A binder for this site on the polyketide cyclase from Herbidospora faced a problem of mixed chemistry. The surface combined β-strands, which offered hydrophobic side chains and backbone hydrogen bonding, with helices bearing charged and polar groups. Covering the first without stranding the second was the task for a 76-residue minibinder. All structures and outcomes here were computed, inferred from a model's assessment of the interface rather than measured.

Target sequence: MTSTTDNAVVAVSRRIKAPAEDIFRILADPRRHPDLDGSGMLRGCVRDAAVSGVGDVFVMRMHYERYGDYEMNNHVVEFEPDRRIGWEPRPGRGHPDATEPGTAWGHRWIFDLRPDGAGATAVTEIFDGSRMPEDKRAEVDSGRAWWQTQMASTLERLAALCIAR

Starting binder: SQDFDRLKTLVLLTAVATTPEKAKKLKKRIADLLKKLGMTLDEFRKKAKEEGVVDFGFYDPDSPVFRELRAFIKEQ

Computed backbone of the complex, before any changes:
């Protein structure tokens, strides 16, 4: 039975008036990710090349008041051009957990893109925490409304970037 | 409730499921949660639509995901 693992999955969706290829281009470009981030933690990108496939790693510069400056190594785990992209963040340089490999949470970010007529795309953002330890899964579930709000803000920012092209 | 909010996520996951097997598991989970909540699918759909879920008609009665869910539940 996987009901408790599903409790750590959160999804939101938004219709964005842009072709899937334009949206995918933004999602596959780590330099654009700080502009999408509603948390304020993403500060920049270490590598300036677009993601090109499963197995790529893009490194983001992060700031969190309790950790200071650190890096996250984002391992691309899903990559279907113009349709779907996903990555698994893992602690990198300067992160408290980087000295203990295997303590990573195992969560994934996934964006699914479905053409929705008239040059628009149905974009679904998924936080998949189903592989996380039980205590972290419960924490996501108890904060579900907060997660939905933050994730909806990301999609709103994504839509704004498509307009500003 | 948390179960109600989980249903919202499960409907979206069903709509974007990558395999028929994943979609079937999600539909079963949705059916089980509706039973637990004592709600019909249509009662859930109407309430979720009122709460301002997504803008592009997933929660229309004729949407592909709700047609699939109705068919699945009828066969249970």
């Amino acid at each position: 039975m996987t009901s408790t693992t599903d409790n750590a999955v959160v999804a939101v969706s938004r219709r964005i008036k842009a072709p899937a290829e334009d949206i995918f281009r933004i999602l596959a470009d780590p330099r654009r990710h700080p502009d999408l981030d509603g948390s304020g933690m993403l500060r920049g990108c270490v590598r300036d090349a677009a993601v090109s496939g499963v197995g790529d790693v893009f490194v983001m510069r992060m700031h969190y008041e309790r950790y200071g400056d650190y890096e996250m190594n984002n391992h691309v785990v899903e990559f279907e051009p113009d349709r779907r992209i996903g990555w698994e963040p893992r602690p990198g340089r300067g992160h408290p957990d980087a000295t203990e490999p295997g303590t990573a949470w195992g969560h994934r970010w996934i964006f699914d893109l479905r053409p929705d007529g008239a040059g628009a795309t149905a974009v679904t953002e998924i936080f998949d925490g189903s592989r996380m330890p039980e205590d972290k899964r419960a924490e996501v579930d108890s904060g579900r409304a907060w997660w939905q709000t933050q994730m909806a803000s990301t999609l709103e920012r994504l839509a704004a970037l498509c307009i500003a092209r | 409730s948390q179960d109600f909010d989980r249903l919202k996520t499960l409907v979206l996951l069903t709509a974007v499921a990558t395999t028929p097997e994943k979609a079937k598991k999600l539909k079963k989970r949705i059916a089980d949660l509706l039973k637990k909540l004592g709600m019909t699918l249509d009662e859930f759909r109407k309430k979720a639509k009122e709460e301002g879920v997504v803008d592009f008609g997933f929660y229309d009665p004729d949407s592909p995901v709700f047609r699939e869910l109705r068919a699945f539940i009828k066969e249970q």

The first variant had arginine in place of the binder's Asp5 and glutamine in place of Arg6, both in helix 1. Asp5 had rested against target Arg144, while Arg6 had hydrogen-bonded to target Asn7 and formed a salt bridge with Asp141. By the model's reckoning, this was a far weaker binder than the starting design. Both new residues touched target Arg144, but the Arg6 bonds were gone. Losing them while adding positive charge beside Arg144 probably hurt.

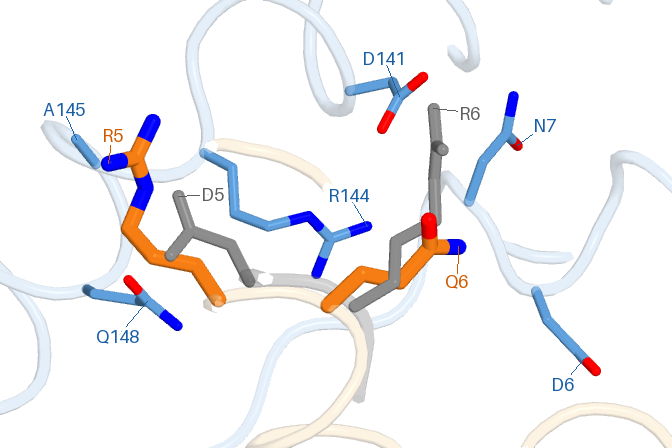
Arg5 and Gln6 near target Asn7, Asp141 and Arg144, with old side chains gray, new ones orange and target residues blue. The close-ups each come from a single predicted structure, whose polar contacts are dashed; the text counts only contacts that most of the models share.

Next came asparagine in place of Ala15, tyrosine in place of Arg29 and glutamine in place of Val54. Ala15 and Val54 had only grazed the target, whereas Arg29, in helix 2, had bonded to target Asp6 and Asn7. Compared with the running best, the combination was predicted to reduce affinity sharply. No reliable pose emerged, though tyrosine could not have kept the salt bridge to Asp6.

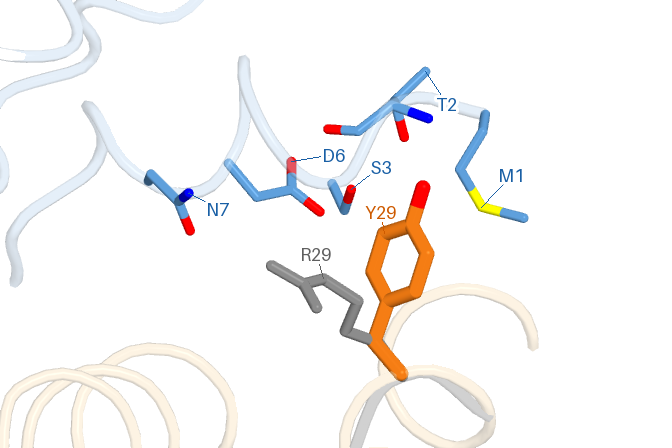
Tyr29 overlaid on the earlier pose, near target Asp6 and Asn7.

Consider serine in place of Asp5, the neighbor of target Arg144, with aspartate in place of Gly57 and isoleucine in place of Arg67, neither previously in steady contact. These improved predicted binding, and all were carried forward. Ser5 hydrogen-bonded to target Arg144 and Gln148, and binder Arg6 now packed against Arg144. The small hydroxyl plausibly suited both partners, although the other changes, still away from the target, could have contributed.

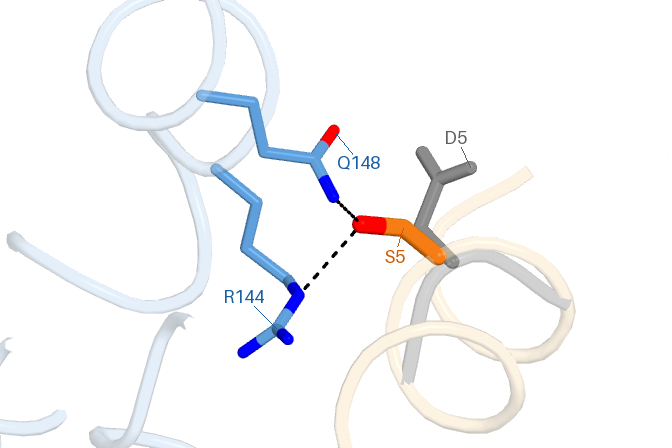
Ser5 with target Arg144 and Gln148.

Tyrosine in place of Leu26 came with proline in place of Phe56. Leu26 had made no lasting contact, while Phe56, in a loop, had lain against target Ser13, Arg15 and Ala122. The model judged this a stronger binder than the running best, and both changes stayed. Tyr26 only brushed target Asp6 and Pro56 had no steady partner, so contacts did not explain the gain.

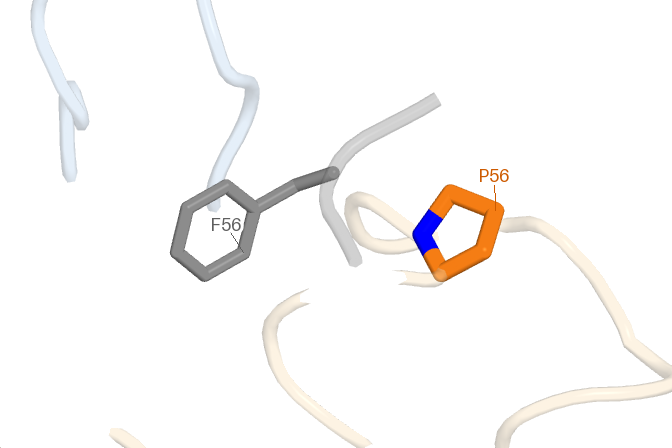
Pro56 in place of Phe56, with the old binder overlaid on the new pose.

Arginine in place of Gln2 accompanied proline in place of Val16. Gln2 had hydrogen-bonded to the backbone of target Asp141, and Val16 had packed against target Asp112 and Thr124. Relative to the running best, the pair was predicted to lower affinity greatly. Arg2 touched target Asp141 and Arg144 without that bond, and Pro16 made only marginal contact. Proline, lacking an amide hydrogen, may have distorted the end of helix 1.

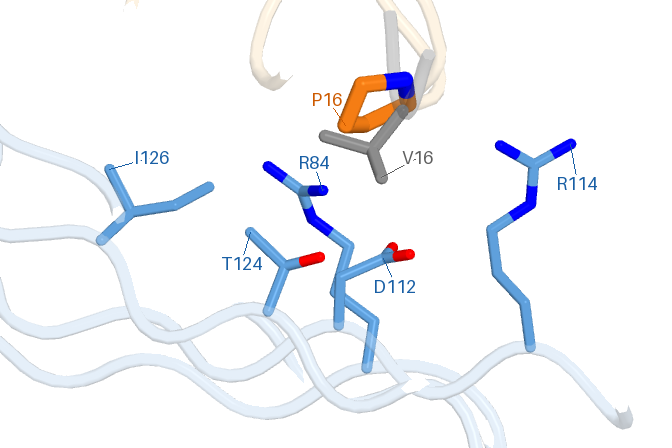
Pro16 near target Arg84, Asp112 and Thr124.

Take glutamine in place of Arg6, phenylalanine in place of Leu13 and histidine in place of Val53. Arg6 had held target Asn7, Asp141 and Arg144, Leu13 had covered target Val9 and Ile126, and Val53 had skimmed target Val12 and Ser13. Predicted binding became much worse, with no dependable pose. Glutamine again removed the charge for the salt bridge, and the ring may have crowded the hydrophobic patch.

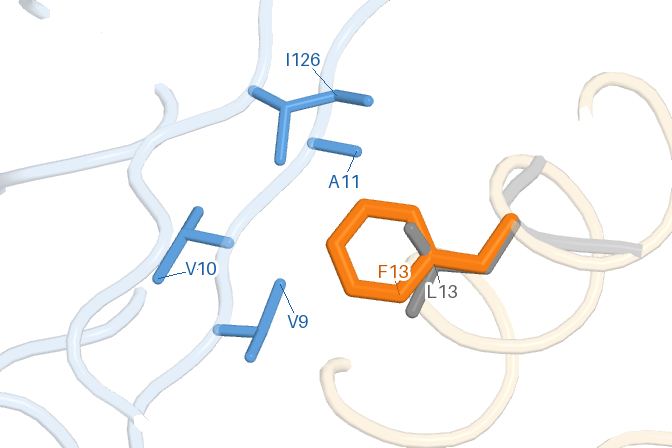
Phe13 overlaid on the earlier pose, near target Val9 and Ile126.

Another variant had valine in place of Gln2, isoleucine in place of Ala15 and serine in place of Tyr26. Gln2 had bonded to the backbone of target Asp141, while the others had grazed target Arg114 and Asp6, respectively. In the model's estimate, it bound far more weakly than the running best. It could not be placed with confidence; two β-branched residues may have unsettled helix 1.

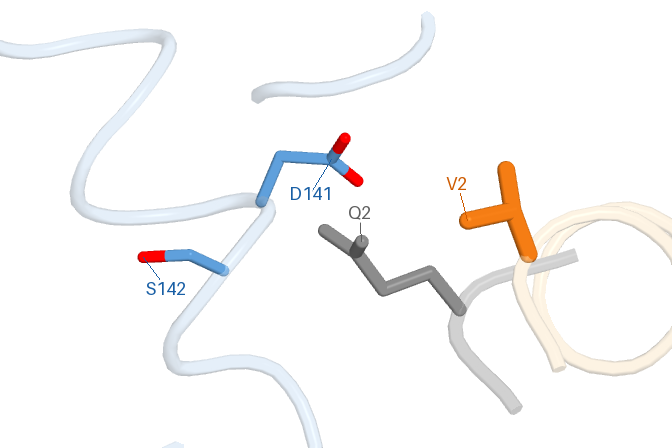
Val2 with target Asp141 and Ser142.

Alanine in place of Val53 and proline in place of Asp55 altered the binder's loop. Val53 had lightly touched target Val12 and Ser13, and Asp55 had sat near the like-charged target Asp116. Against the running best, these were predicted to reduce affinity. Ala53 lost contact and Pro55 met target Ser13, but binder Asp57 now approached Asp116, so the repulsion had apparently just moved.

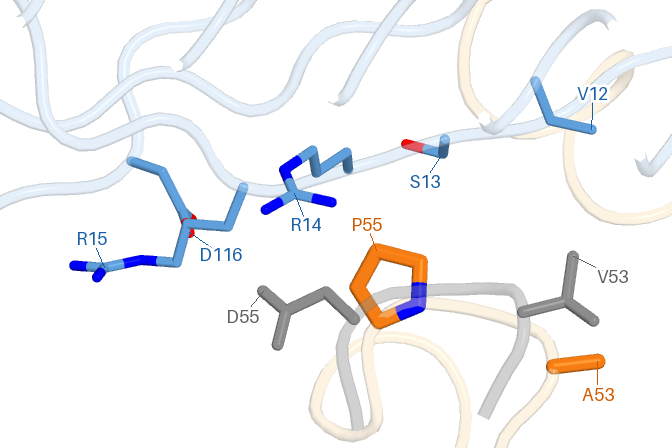
Ala53 and Pro55 near target Val12, Ser13 and Asp116.

Now consider phenylalanine in place of Leu12, asparagine in place of Leu13 and leucine in place of Thr18. Leu12 had lain along target Ala11, Val12 and Ser13, Leu13 over target Val9 and Ile126, and Thr18 against target Arg84. Together they worsened modelled binding greatly, leaving no trustworthy pose. Asparagine was a likely culprit, since hydrophobic partners cannot satisfy a buried amide.

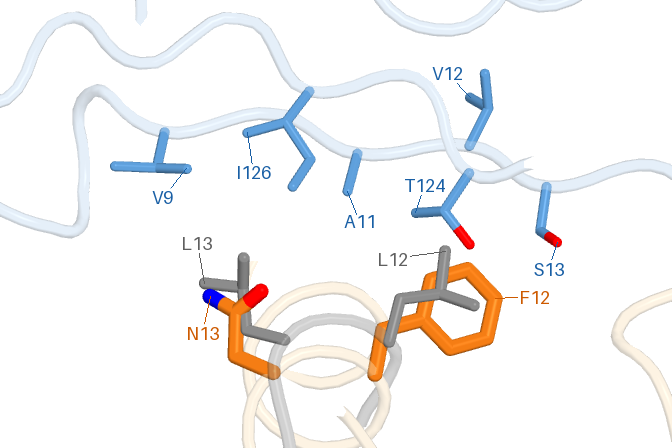
Phe12 and Asn13 overlaid on the earlier pose, near target Val9, Ala11 and Ile126.

Arginine in place of Lys8 came with threonine in place of Leu12 and glutamine in place of Asp55. Lys8 had brushed target Gln148, Leu12 had spanned target Ala11 to Ser13, and Asp55 had neighbored target Asp116. By the model's reckoning, this was a weaker binder than the running best. Arg8 found no steady partner, Gln55 grazed target Ser13, and Thr12 touched target Ala11 and Thr124. Thinner strand coverage and a lost backbone hydrogen bond between binder Ser5 and target Arg144 perhaps outweighed the charge relief.

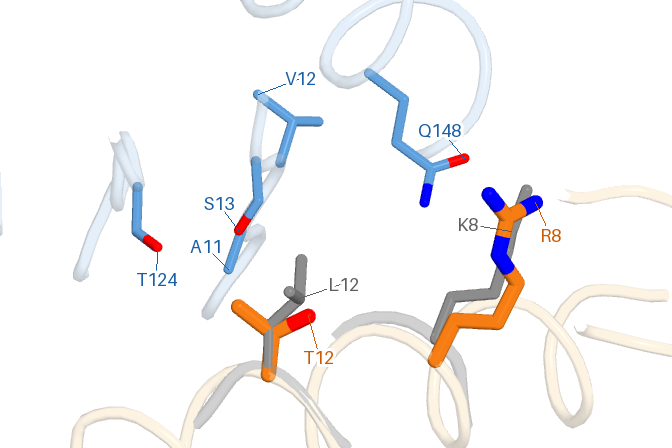
Arg8 and Thr12 with target Ala11, Thr124 and Gln148.

Methionine in place of Gln2 joined isoleucine in place of Leu10 and lysine in place of Arg29. Gln2 had bonded to target Asp141, Leu10 had grazed target Asp6, and Arg29 had hydrogen-bonded to target Ser3 and Asn7. Compared with the running best, the set was predicted to cut affinity severely. The pose was uncertain, but lysine might have failed to reproduce arginine's spread of hydrogen bonds despite keeping its charge.

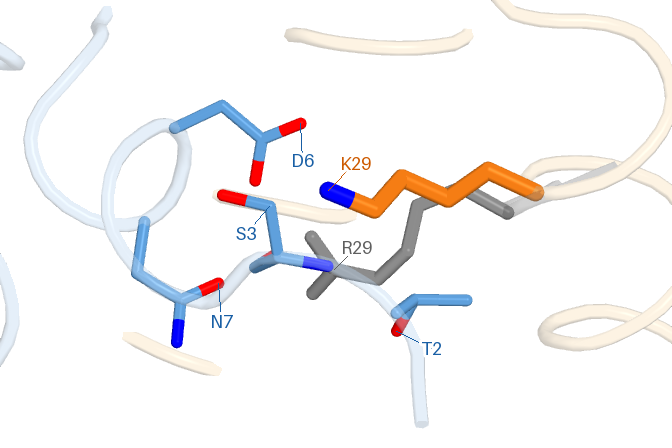
Lys29 overlaid on the earlier pose, near target Ser3 and Asn7.

Then came phenylalanine in place of Leu12, glutamate in place of Asp32 and lysine in place of Asp55. The old residues had respectively covered target Ala11 to Ser13, skimmed target Thr2 and sat near target Asp116. Predicted binding fell steeply, and no convincing pose remained. Offering Asp116 an opposite charge was insufficient in this combination, and the cause of the loss was unclear.

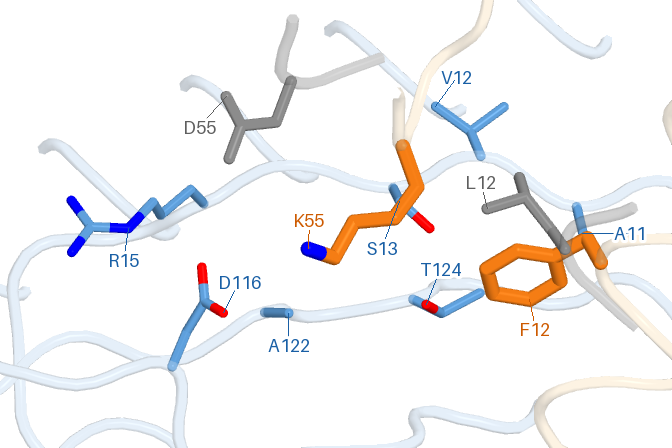
Phe12 and Lys55 with target Ala11, Ser13 and Asp116.

Isoleucine in place of Thr9 accompanied serine in place of Val16 and aspartate in place of Val54. Thr9 had packed against target Val9 and Val10 while hydrogen-bonding to Arg144 and the Ala11 backbone. Val16 had met target Asp112 and Thr124, and Val54 had brushed target Ser13. The model rated this a much weaker binder than the running best and could not place it reliably. Losing the hydroxyl that linked the target's strand and helix was a plausible cause.

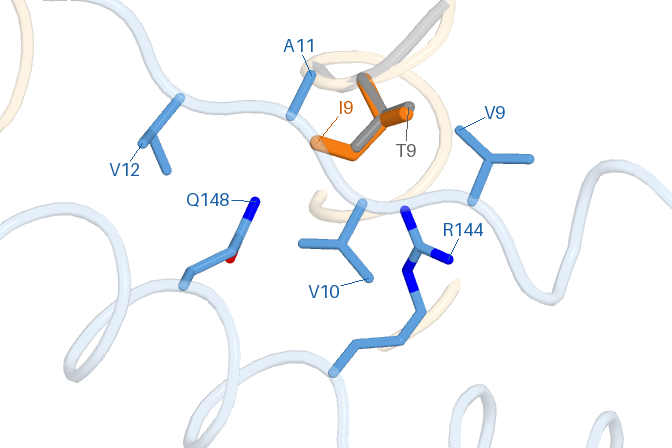
Ile9 overlaid on the earlier pose, near target Val9, Ala11 and Arg144.

Glutamine in place of Lys8 came with isoleucine in place of both Leu37 and Val54. Lys8 had grazed target Gln148, Val54 had grazed target Ser13, and Leu37 had lacked steady contact. Relative to the running best, these were predicted to enhance affinity, and all were kept. Gln8 hydrogen-bonded to target Gln148, and binder Thr9 gained packing on target Ala11. The isoleucines added no contacts, so pairing two amides, each able to donate and accept, was the likeliest explanation.

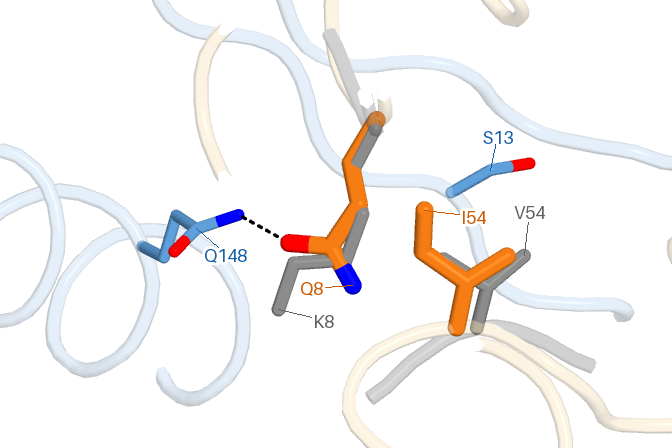
Gln8 and Ile54 with target Gln148 and Ser13.

Consider methionine in place of Gln2, phenylalanine in place of Leu12 and isoleucine in place of Leu13. Gln2 now rested on target Arg144, and the leucines still covered target Val9, Ala11 to Ser13, and Ile126. This worsened predicted binding. Met2 only brushed the target, while Phe12 and Ile13 kept the leucines' partners. The ring could therefore be accommodated, though perhaps with a poorer fit.

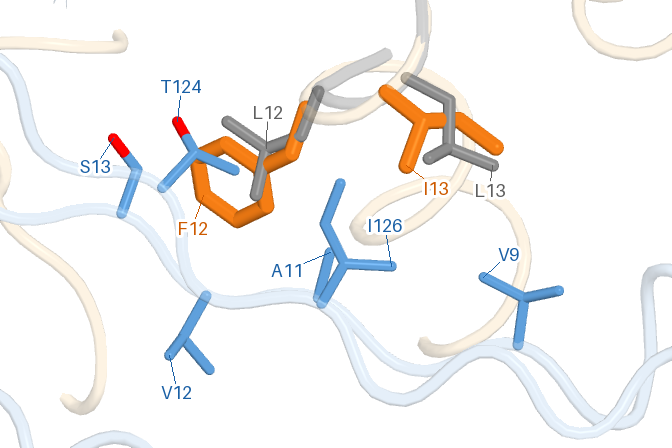
Phe12 and Ile13 with target Val9, Ala11, Val12 and Ile126.

Lysine in place of Ser5 joined alanine in place of Val16 and tryptophan in place of Lys25. Ser5 had bonded to target Arg144 and Gln148, Val16 had packed against target Asp112 and Thr124, and Lys25 had skimmed target Asp6. By the model's reckoning, this variant bound more weakly than the running best. Trp25 made little contact, and Ala16 kept its packing and gained backbone hydrogen bonds to target Arg84 and Arg114. However, Lys5 made neither of serine's side-chain bonds, and binder Thr9 lost its bond to Arg144, which probably cost more.

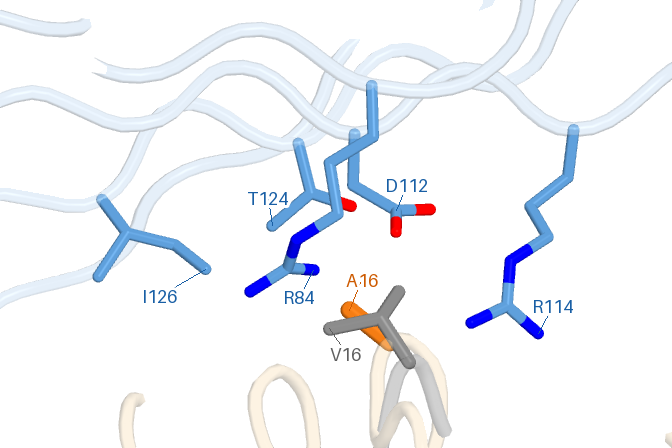
Ala16 with target Arg84, Asp112, Arg114 and Thr124.

Threonine in place of Gln8 came with phenylalanine in place of Thr9 and asparagine in place of Arg29. Gln8 had bonded to target Gln148, Thr9 to target Ala11 and Arg144, and Arg29 by then only grazed target Ser3. Compared with the running best, these were predicted to reduce affinity drastically. No credible pose emerged; a bulky ring without a hydroxyl probably suited position 9 poorly.

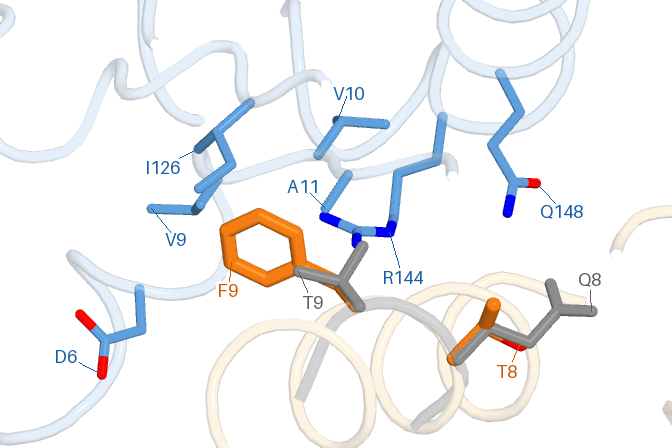
Thr8 and Phe9 overlaid on the earlier pose, near target Ala11, Arg144 and Gln148.

The best design overall carried Ser5, Gln8, Tyr26, Ile37, Ile54, Pro56, Asp57 and Ile67. Its interface was confidently modelled, and it was predicted to bind far better than the start.

Final binder: SQDFSRLQTLVLLTAVATTPEKAKKYKKRIADLLKKIGMTLDEFRKKAKEEGVIDPDFYDPDSPVFIELRAFIKEQ

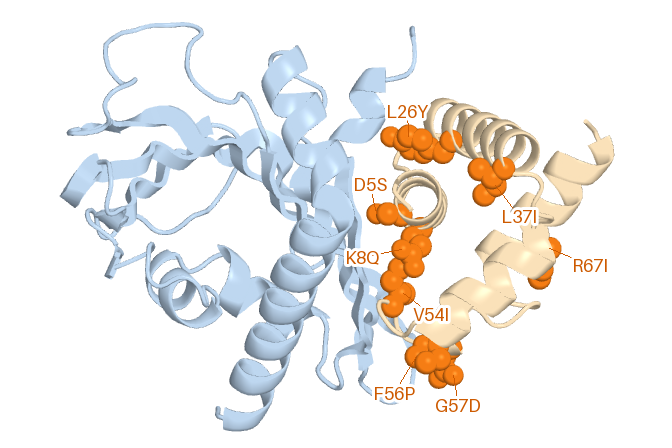
The final complex, with the target pale blue, the binder pale orange and side chains differing from the start as orange spheres.

The predictions favored an interface carried by the binder's first helix. On its polar side, they favored a small hydroxyl at position 5 for target Arg144 and Gln148, arginine at 6 for target Asn7 and Asp141, and glutamine at 8 for Gln148 and at 2 beside Arg144. Threonine at 9 joined this network to the strand, combining packing with a hydrogen bond to the target's Ala11 backbone. Over the strands, they favored leucine at 12 on target Ala11 to Ser13, leucine at 13 on target Val9 and Ile126, and compact valine at 16 on target Asp112 and Thr124. Binder Thr18 and Val53 added packing on target Arg84 and Gln148, respectively.

The predictions disfavored variants with positive charge at 5, no charge at 6, no hydroxyl at 9, aromatic rings at 12 or 13, an amide at 13, proline at 16, or a replacement for Arg29. Because changes always came in groups, these were inferred preferences, with no single residue's effect isolated.